# Side-chain edits in a minibinder for a DUF1854 protein

## The starting design

The starting design is a 65-residue minibinder, with a short strand and three helices, modelled against a DUF1854 domain-containing protein from Nitrosomonadaceae.

Target sequence: MNMTINYQLTRNSYGKLVLMNQSGMMHEGVMPIRAFPITDPNHGIALIDSQGHELVWINQLDDLPPHYRELIESELAHREFMPEIKRVLKISSFITPNTWEVETDRGETAFILKGEEDIRHLSATSLIITDNHGIHFLIQDRLALDRQSRKLLDHFL

Starting binder: SKRFSAEFLREFYARIAEKEKDDEKIRKIALDQLSALEEKFPPDIEEISEEEFIYFQYEFAKSQQ

The predicted pose of the binder on its target:
């Protein structure tokens, strides 16, 4: 246990995860990432800095002191939230900023798109739309959406 | 707009492939993901967008199902 715990984790007043290493260097905005989010979620967790560089590799999350495990699990839950859009129900205007009403795997919701630059193409058929609060909405396959959804999206593609 | 290290993802998938000697399925998934990453972002590309980072992690998780 001591050979794997040579850092300190806290949460600052802004709610960001902060890591201090053995040398006393502090890293704000630390992000946990799972190697096996489906098959073995507690095995292989990387803690990375705000630039994406690895700070710590955790072999098994369950081996950590409960406080550290809770901090990491809380941050993972927050970062792994990405609703998948199943239908686009309504878009308030073809001019941004506009409001999108969507059906997702997490329920129906509405969000504000500030500008078209917040629609990112990930592949020929996959998109991420980021709302004004920084929430990422996934369209896994735009060609699989119903006809009305495709028609609405075509105005922005 | 956040920038993420492409080198981190290369090392992340490579580490998984090296460490999973007893799970040939996971090893292949990690190596395939590393190949997809290198094809889209050759070694001279040092940073990728947050959206690209999220996409590769989403695809990696999905391939484990």
């Amino acid at each position: 246990m001591n050979m794997t715990i040579n850092y300190q984790l806290t949460r600052n007043s802004y709610g960001k995860l902060v890591l201090m290493n053995q040398s006393g260097m502090m890293h704000e905005g630390v992000m946990p990432i799972r190697a096996f989010p489906i098959t073995d979620p507690n095995h292989g967790i990387a803690l990375i800095d705000s630039q994406g560089h690895e700070l710590v590799w955790i072999n098994q999350l369950d081996d950590l002191p409960p406080h550290y495990r809770e901090l990491i699990e809380s941050e993972l839950a927050h970062r792994e939230f990405m609703p998948e859009i199943k239908r686009v129900l309504k878009i308030s205007s073809f001019i941004t900023p506009n409001t999108w009403e969507v059906e997702t795997d997490r329920g129906e919701t509405a969000f504000i798109l500030k500008g078209e630059e917040d629609i990112r193409h990930l592949s020929a058929t996959s998109l991420i739309i980021t709302d004004n609060h920084g929430i990422h909405f996934l369209i896994q396959d735009r060609l699989a959406l119903d006809r009305q959804s495709r028609k609405l999206l075509d105005h922005f593609l | 707009s956040k920038r993420f290290s492409a080198e981190f993802l290369r090392e992340f998938y490579a580490r998984i492939a090296e460490k999973e000697k007893d799970d040939e399925k996971i090893r292949k998934i990690a190596l395939d993901q590393l190949s997809a990453l290198e094809e889209k972002f050759p070694p001279d590309i040092e940073e990728i967008s947050e959206e690209e980072f999220i996409y590769f992690q989403y695809e990696f998780a999905k391939s484990q199902q």

The binder's strand forms a backbone hydrogen bond from S5 to target Q51, while binder F4, F8 and F12 cover a hydrophobic patch including target M31, I33, A46 and I48. Binder I16, E20 and I26 gather around F36 in a target loop. Helix 3 lays I54, Y55 and Y58 across target M82, L122, H136 and L138.

All structures and effects on binding here are computational predictions, not measurements.

## Round 1: I26K

I26K, in helix 2, is predicted to be beneficial. Isoleucine touches only target F36. Lysine keeps that contact, reaches target H43 and forms a salt bridge with D40. Its hydrocarbon stem and charged tip plausibly suit a loop offering both an aromatic ring and an acid. This variant becomes the baseline.

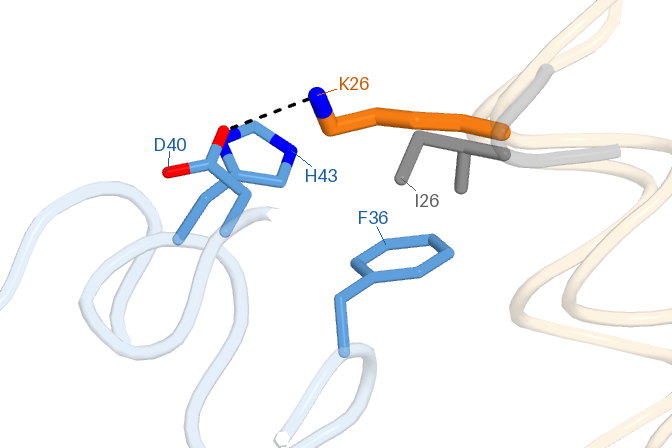
I26K beside target F36, D40 and H43, with the old side chain gray, the new one orange and target residues blue. Only one of the repeated predictions is pictured each time, with dashes for its possible hydrogen bonds; only those that persist from model to model count as bonds in the text.

## Round 2: A30F

Predicted affinity decreases sharply with A30F. The helix 2 alanine only grazes target F36, and the phenylalanine variant cannot be placed reliably on the target. There may be no room for a ring, though the uncertain structure cannot confirm this. A30 stays.

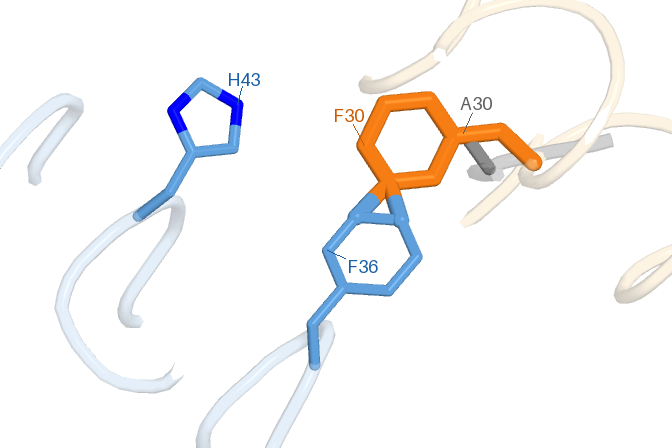
A30F with target F36 and H43.

## Round 3: E20Y

E20Y, in helix 1, is predicted to be neutral. Both side chains lie against target F36, but tyrosine exchanges a hydrogen bond to target H43 for contact with W57. The gain and loss may roughly cancel. The baseline keeps E20.

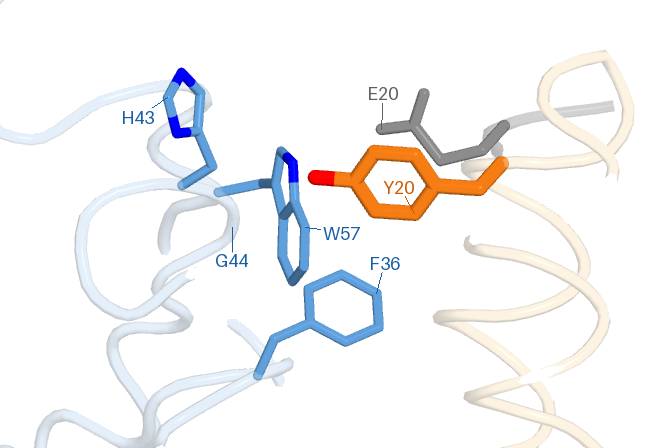
E20Y among target F36, H43, G44 and W57.

## Round 4: K26W

K26W is expected to reduce affinity greatly. Tryptophan still meets target F36 and D40 and adds T39, but gives up H43 and the salt bridge to D40. Bulk appears to be a poor substitute for complementary charge, so K26 remains.

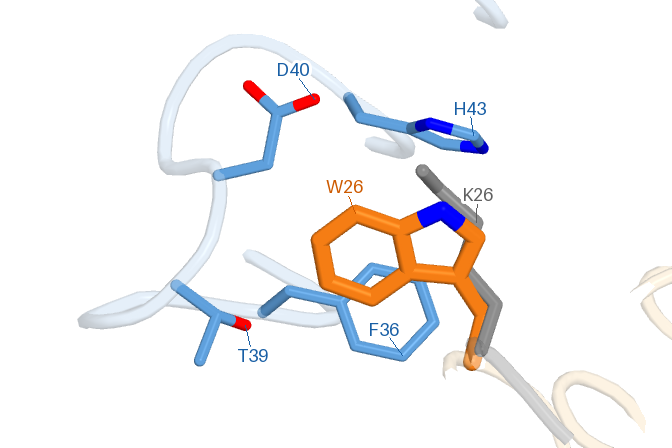
K26W beside target F36, T39, D40 and H43.

## Round 5: K62Q

K62Q leaves predicted affinity about the same. The helix 3 lysine merely brushes target Q140, and glutamine has no lasting target contact, so little seems to be at stake. The edit is not carried forward.

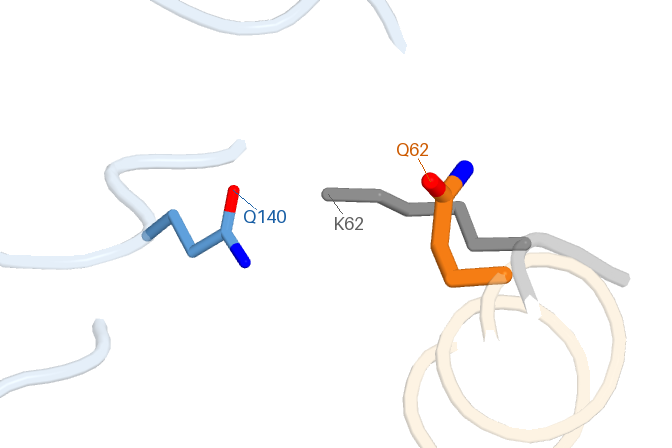
K62Q near target Q140.

## Round 6: S35D

The prediction for S35D, in helix 2, is neutral. Neither serine nor aspartate consistently touches the target, which probably explains why the added charge is tolerated. The baseline is unchanged.

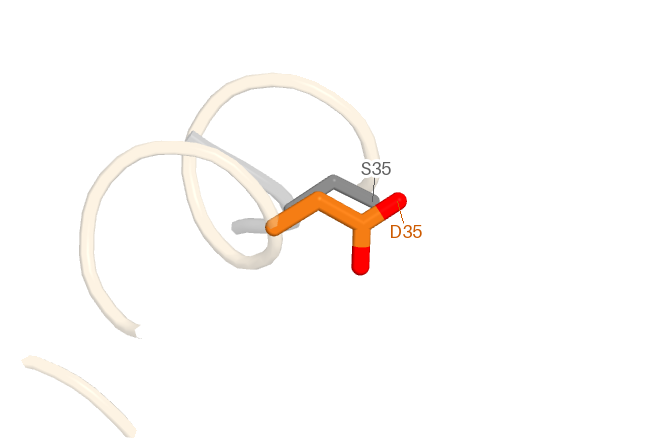
S35D, with no target residue close enough to show.

## Round 7: A61I

A61I, in helix 3, is expected to enhance affinity. In the baseline, alanine contacts target I38, whereas isoleucine spans both P37 and I38. The larger, branched side chain likely covers this nonpolar stretch of loop more fully. Elsewhere, binder F4 gains contact with target S50 and Q51, and binder S5 regains its backbone bond to Q51. I61 joins the baseline.

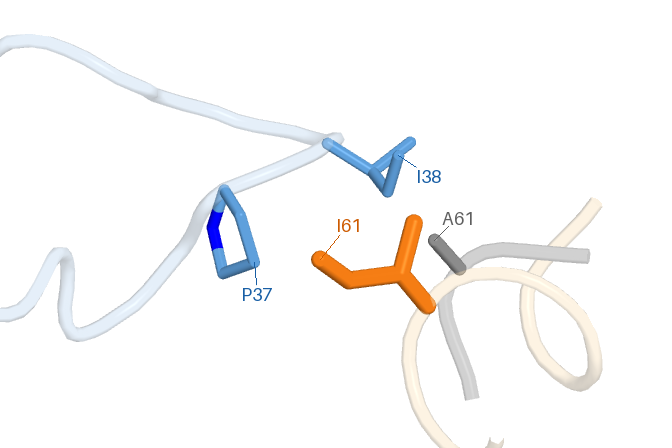
A61I with target P37 and I38.

## Round 8: E51Q

Predicted affinity is essentially unchanged by E51Q in helix 3. Glutamine loses the salt bridge to target R120, but still rests against that residue and also touches target I128. This charge pair therefore seems dispensable. The baseline retains E51.

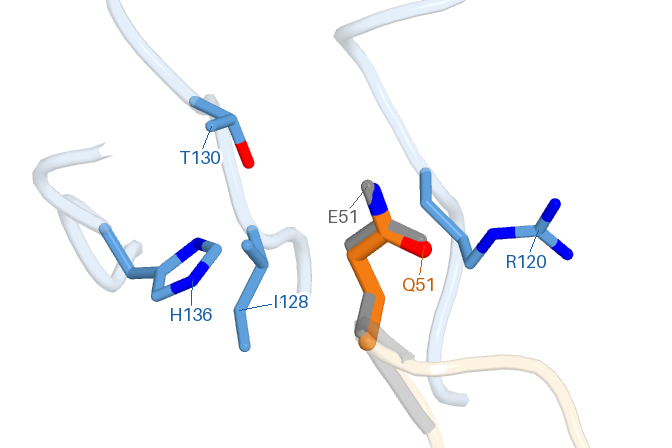
E51Q among target R120, I128, T130 and H136.

## Round 9: F8Y

F8Y, in helix 1, is predicted to be strongly deleterious. Phenylalanine lies along target Q51, G52 and H53. Tyrosine instead meets target I48, G52 and E54, forming a hydrogen bond to E54. Meanwhile, the binder's strand loses its contacts with target S50 and Q51, including the backbone bond. Accommodating the hydroxyl may cost more than its hydrogen bond returns. F8 stays.

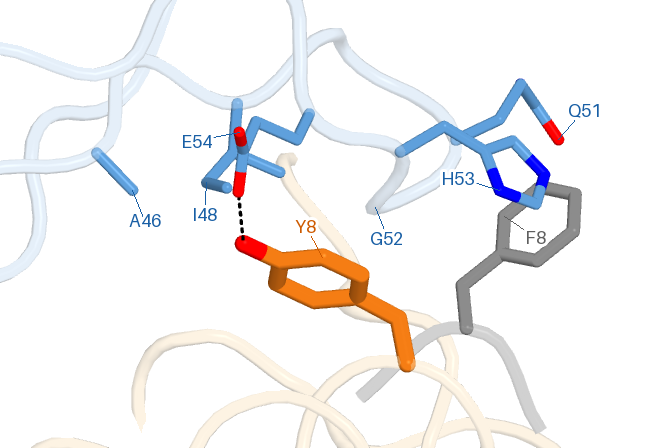
F8Y with target A46, I48 and Q51 through E54.

## Round 10: K26P

With K26P, predicted affinity decreases steeply. Proline touches only target F36, forfeiting H43 and the D40 salt bridge, and the binder's strand also loses contacts. Like isoleucine and tryptophan, proline offers the acid no charge partner, and it may additionally distort helix 2. K26 is retained.

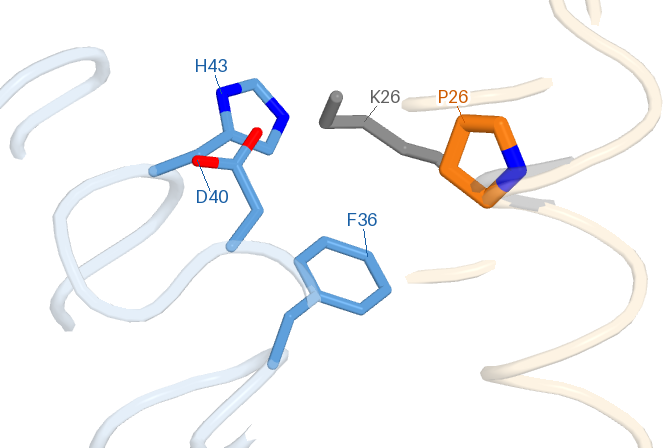
K26P beside target F36, D40 and H43.

## Round 11: Y58V

Y58V, in helix 3, is expected to reduce affinity substantially. Tyrosine spans target M82 and L138, but valine reaches only L138, and the binder shifts on the target. A long side chain may be needed to bridge these hydrophobic residues and keep the helix seated. Y58 remains.

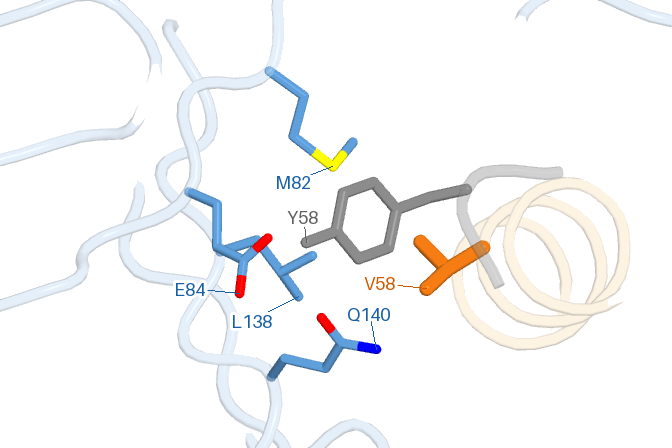
Y58V with target M82, E84, L138 and Q140.

## Round 12: F4I

The strand edit F4I is predicted to be highly deleterious. Isoleucine keeps contact with target M31 but loses S50 and Q51. The backbone bond between binder S5 and target Q51 disappears too, as does the salt bridge from binder K19 to target E54. The ring probably helps hold the strand against the target loop. The baseline keeps F4.

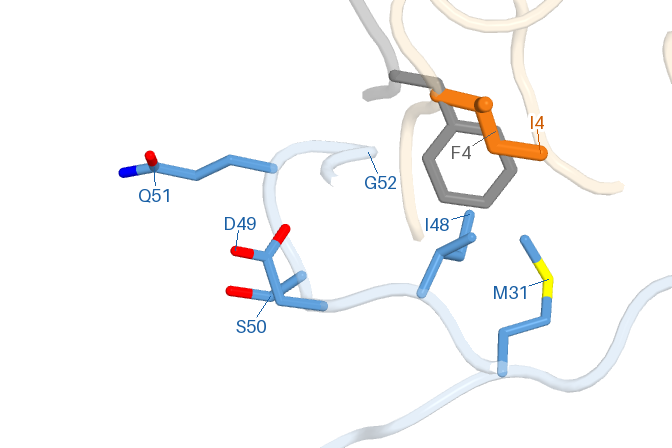
F4I with target M31 and I48 through G52.

## Round 13: K2N

Predicted affinity increases with K2N, in the binder's N-terminal loop. Asparagine preserves lysine's contact with target S50 and adds a hydrogen bond to the backbone of target G29. Nearby, binder F4 gains contact with target I48 and G52. The short amide may help pin down this end of the binder. N2 enters the baseline.

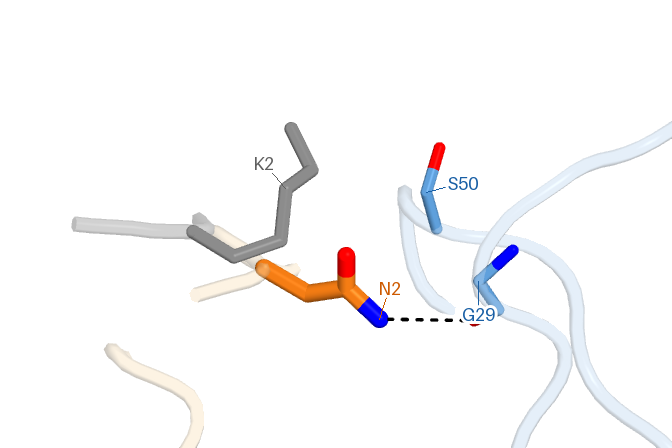
K2N near target G29 and S50.

## Round 14: F12A

F12A, in helix 1, is predicted to be deleterious. Phenylalanine covers target I33, A46 and E54, while alanine only just reaches target G52. Removing the ring likely leaves the hydrophobic patch poorly filled. F12 stays.

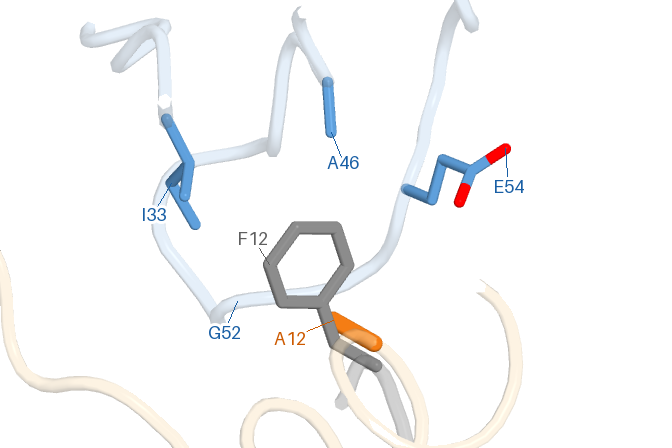
F12A with target I33, A46, G52 and E54.

## Round 15: F12L

F12L is expected to leave affinity much as it is. Leucine keeps target I33 and E54 and exchanges A46 for I48. Taken with the alanine result, this suggests that position 12 needs hydrophobic volume but not necessarily a ring. The baseline still carries F12.

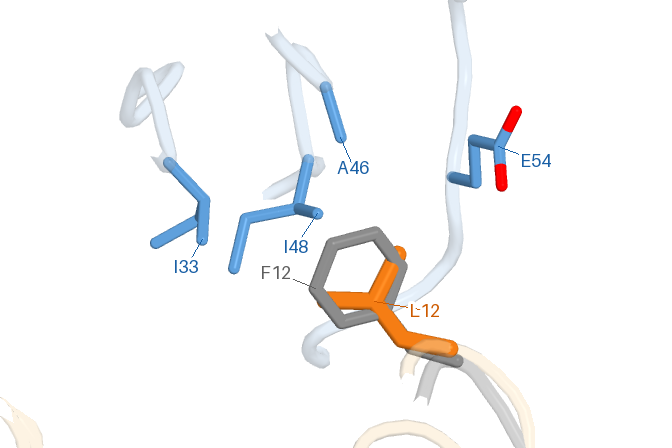
F12L with target I33, A46, I48 and E54.

## Round 16: I61S

I61S brings a large decrease in predicted affinity. Serine touches target I38 but not P37, and the distant binder N2 loses its bond to target G29. Alanine also misses P37 just before the A61I edit, consistent with a preference for a larger nonpolar side chain. I61 is kept.

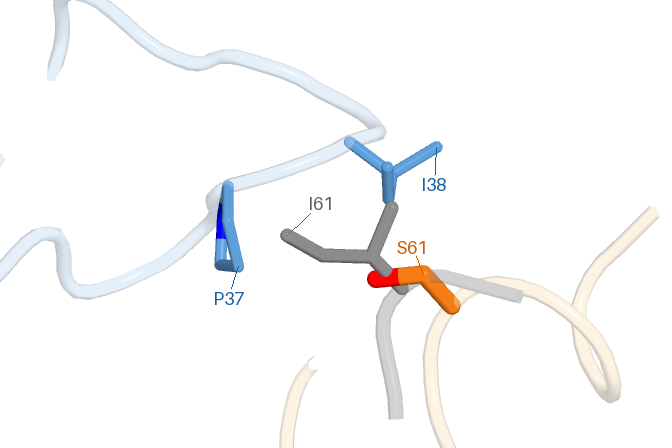
I61S with target P37 and I38.

## The final design

The best design combines K2N, I26K and A61I, and its predicted affinity is much higher than that of the starting design. Its interface is modelled with confidence.

Final binder: SNRFSAEFLREFYARIAEKEKDDEKKRKIALDQLSALEEKFPPDIEEISEEEFIYFQYEFIKSQQ

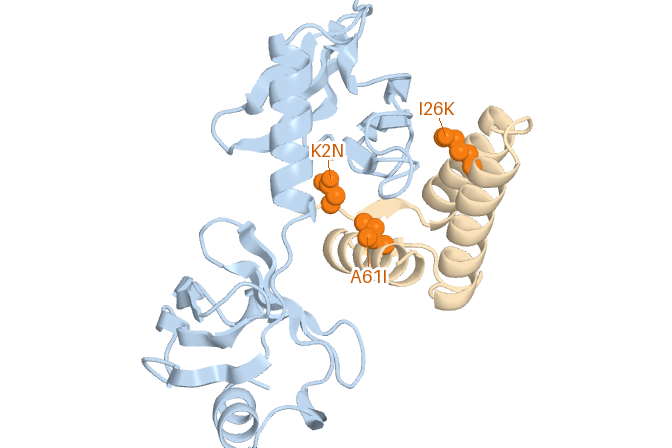
The final complex, with the target pale blue, the binder pale orange and binder N2, K26 and I61 as orange spheres.

## What this target wants from a binder

The predictions favor broad hydrophobic coverage with a few well-placed polar groups. Binder F4 and F8 suit the target loop around Q51, position 12 needs a sizeable hydrophobe such as phenylalanine or leucine, Y58 bridges target M82 and L138, and I61 covers target P37 and I38. Among polar residues, the models prefer lysine at binder position 26, opposite target D40, and asparagine at position 2, within reach of the target G29 backbone.

Binder positions 20, 35, 51 and 62 each tolerate the one substitution tried. The predictions argue against shrinking the side chains at 4, 58 and 61, cutting 12 down to alanine, adding a hydroxyl at 8, placing a bulky ring at 30, or giving up the positive charge at 26.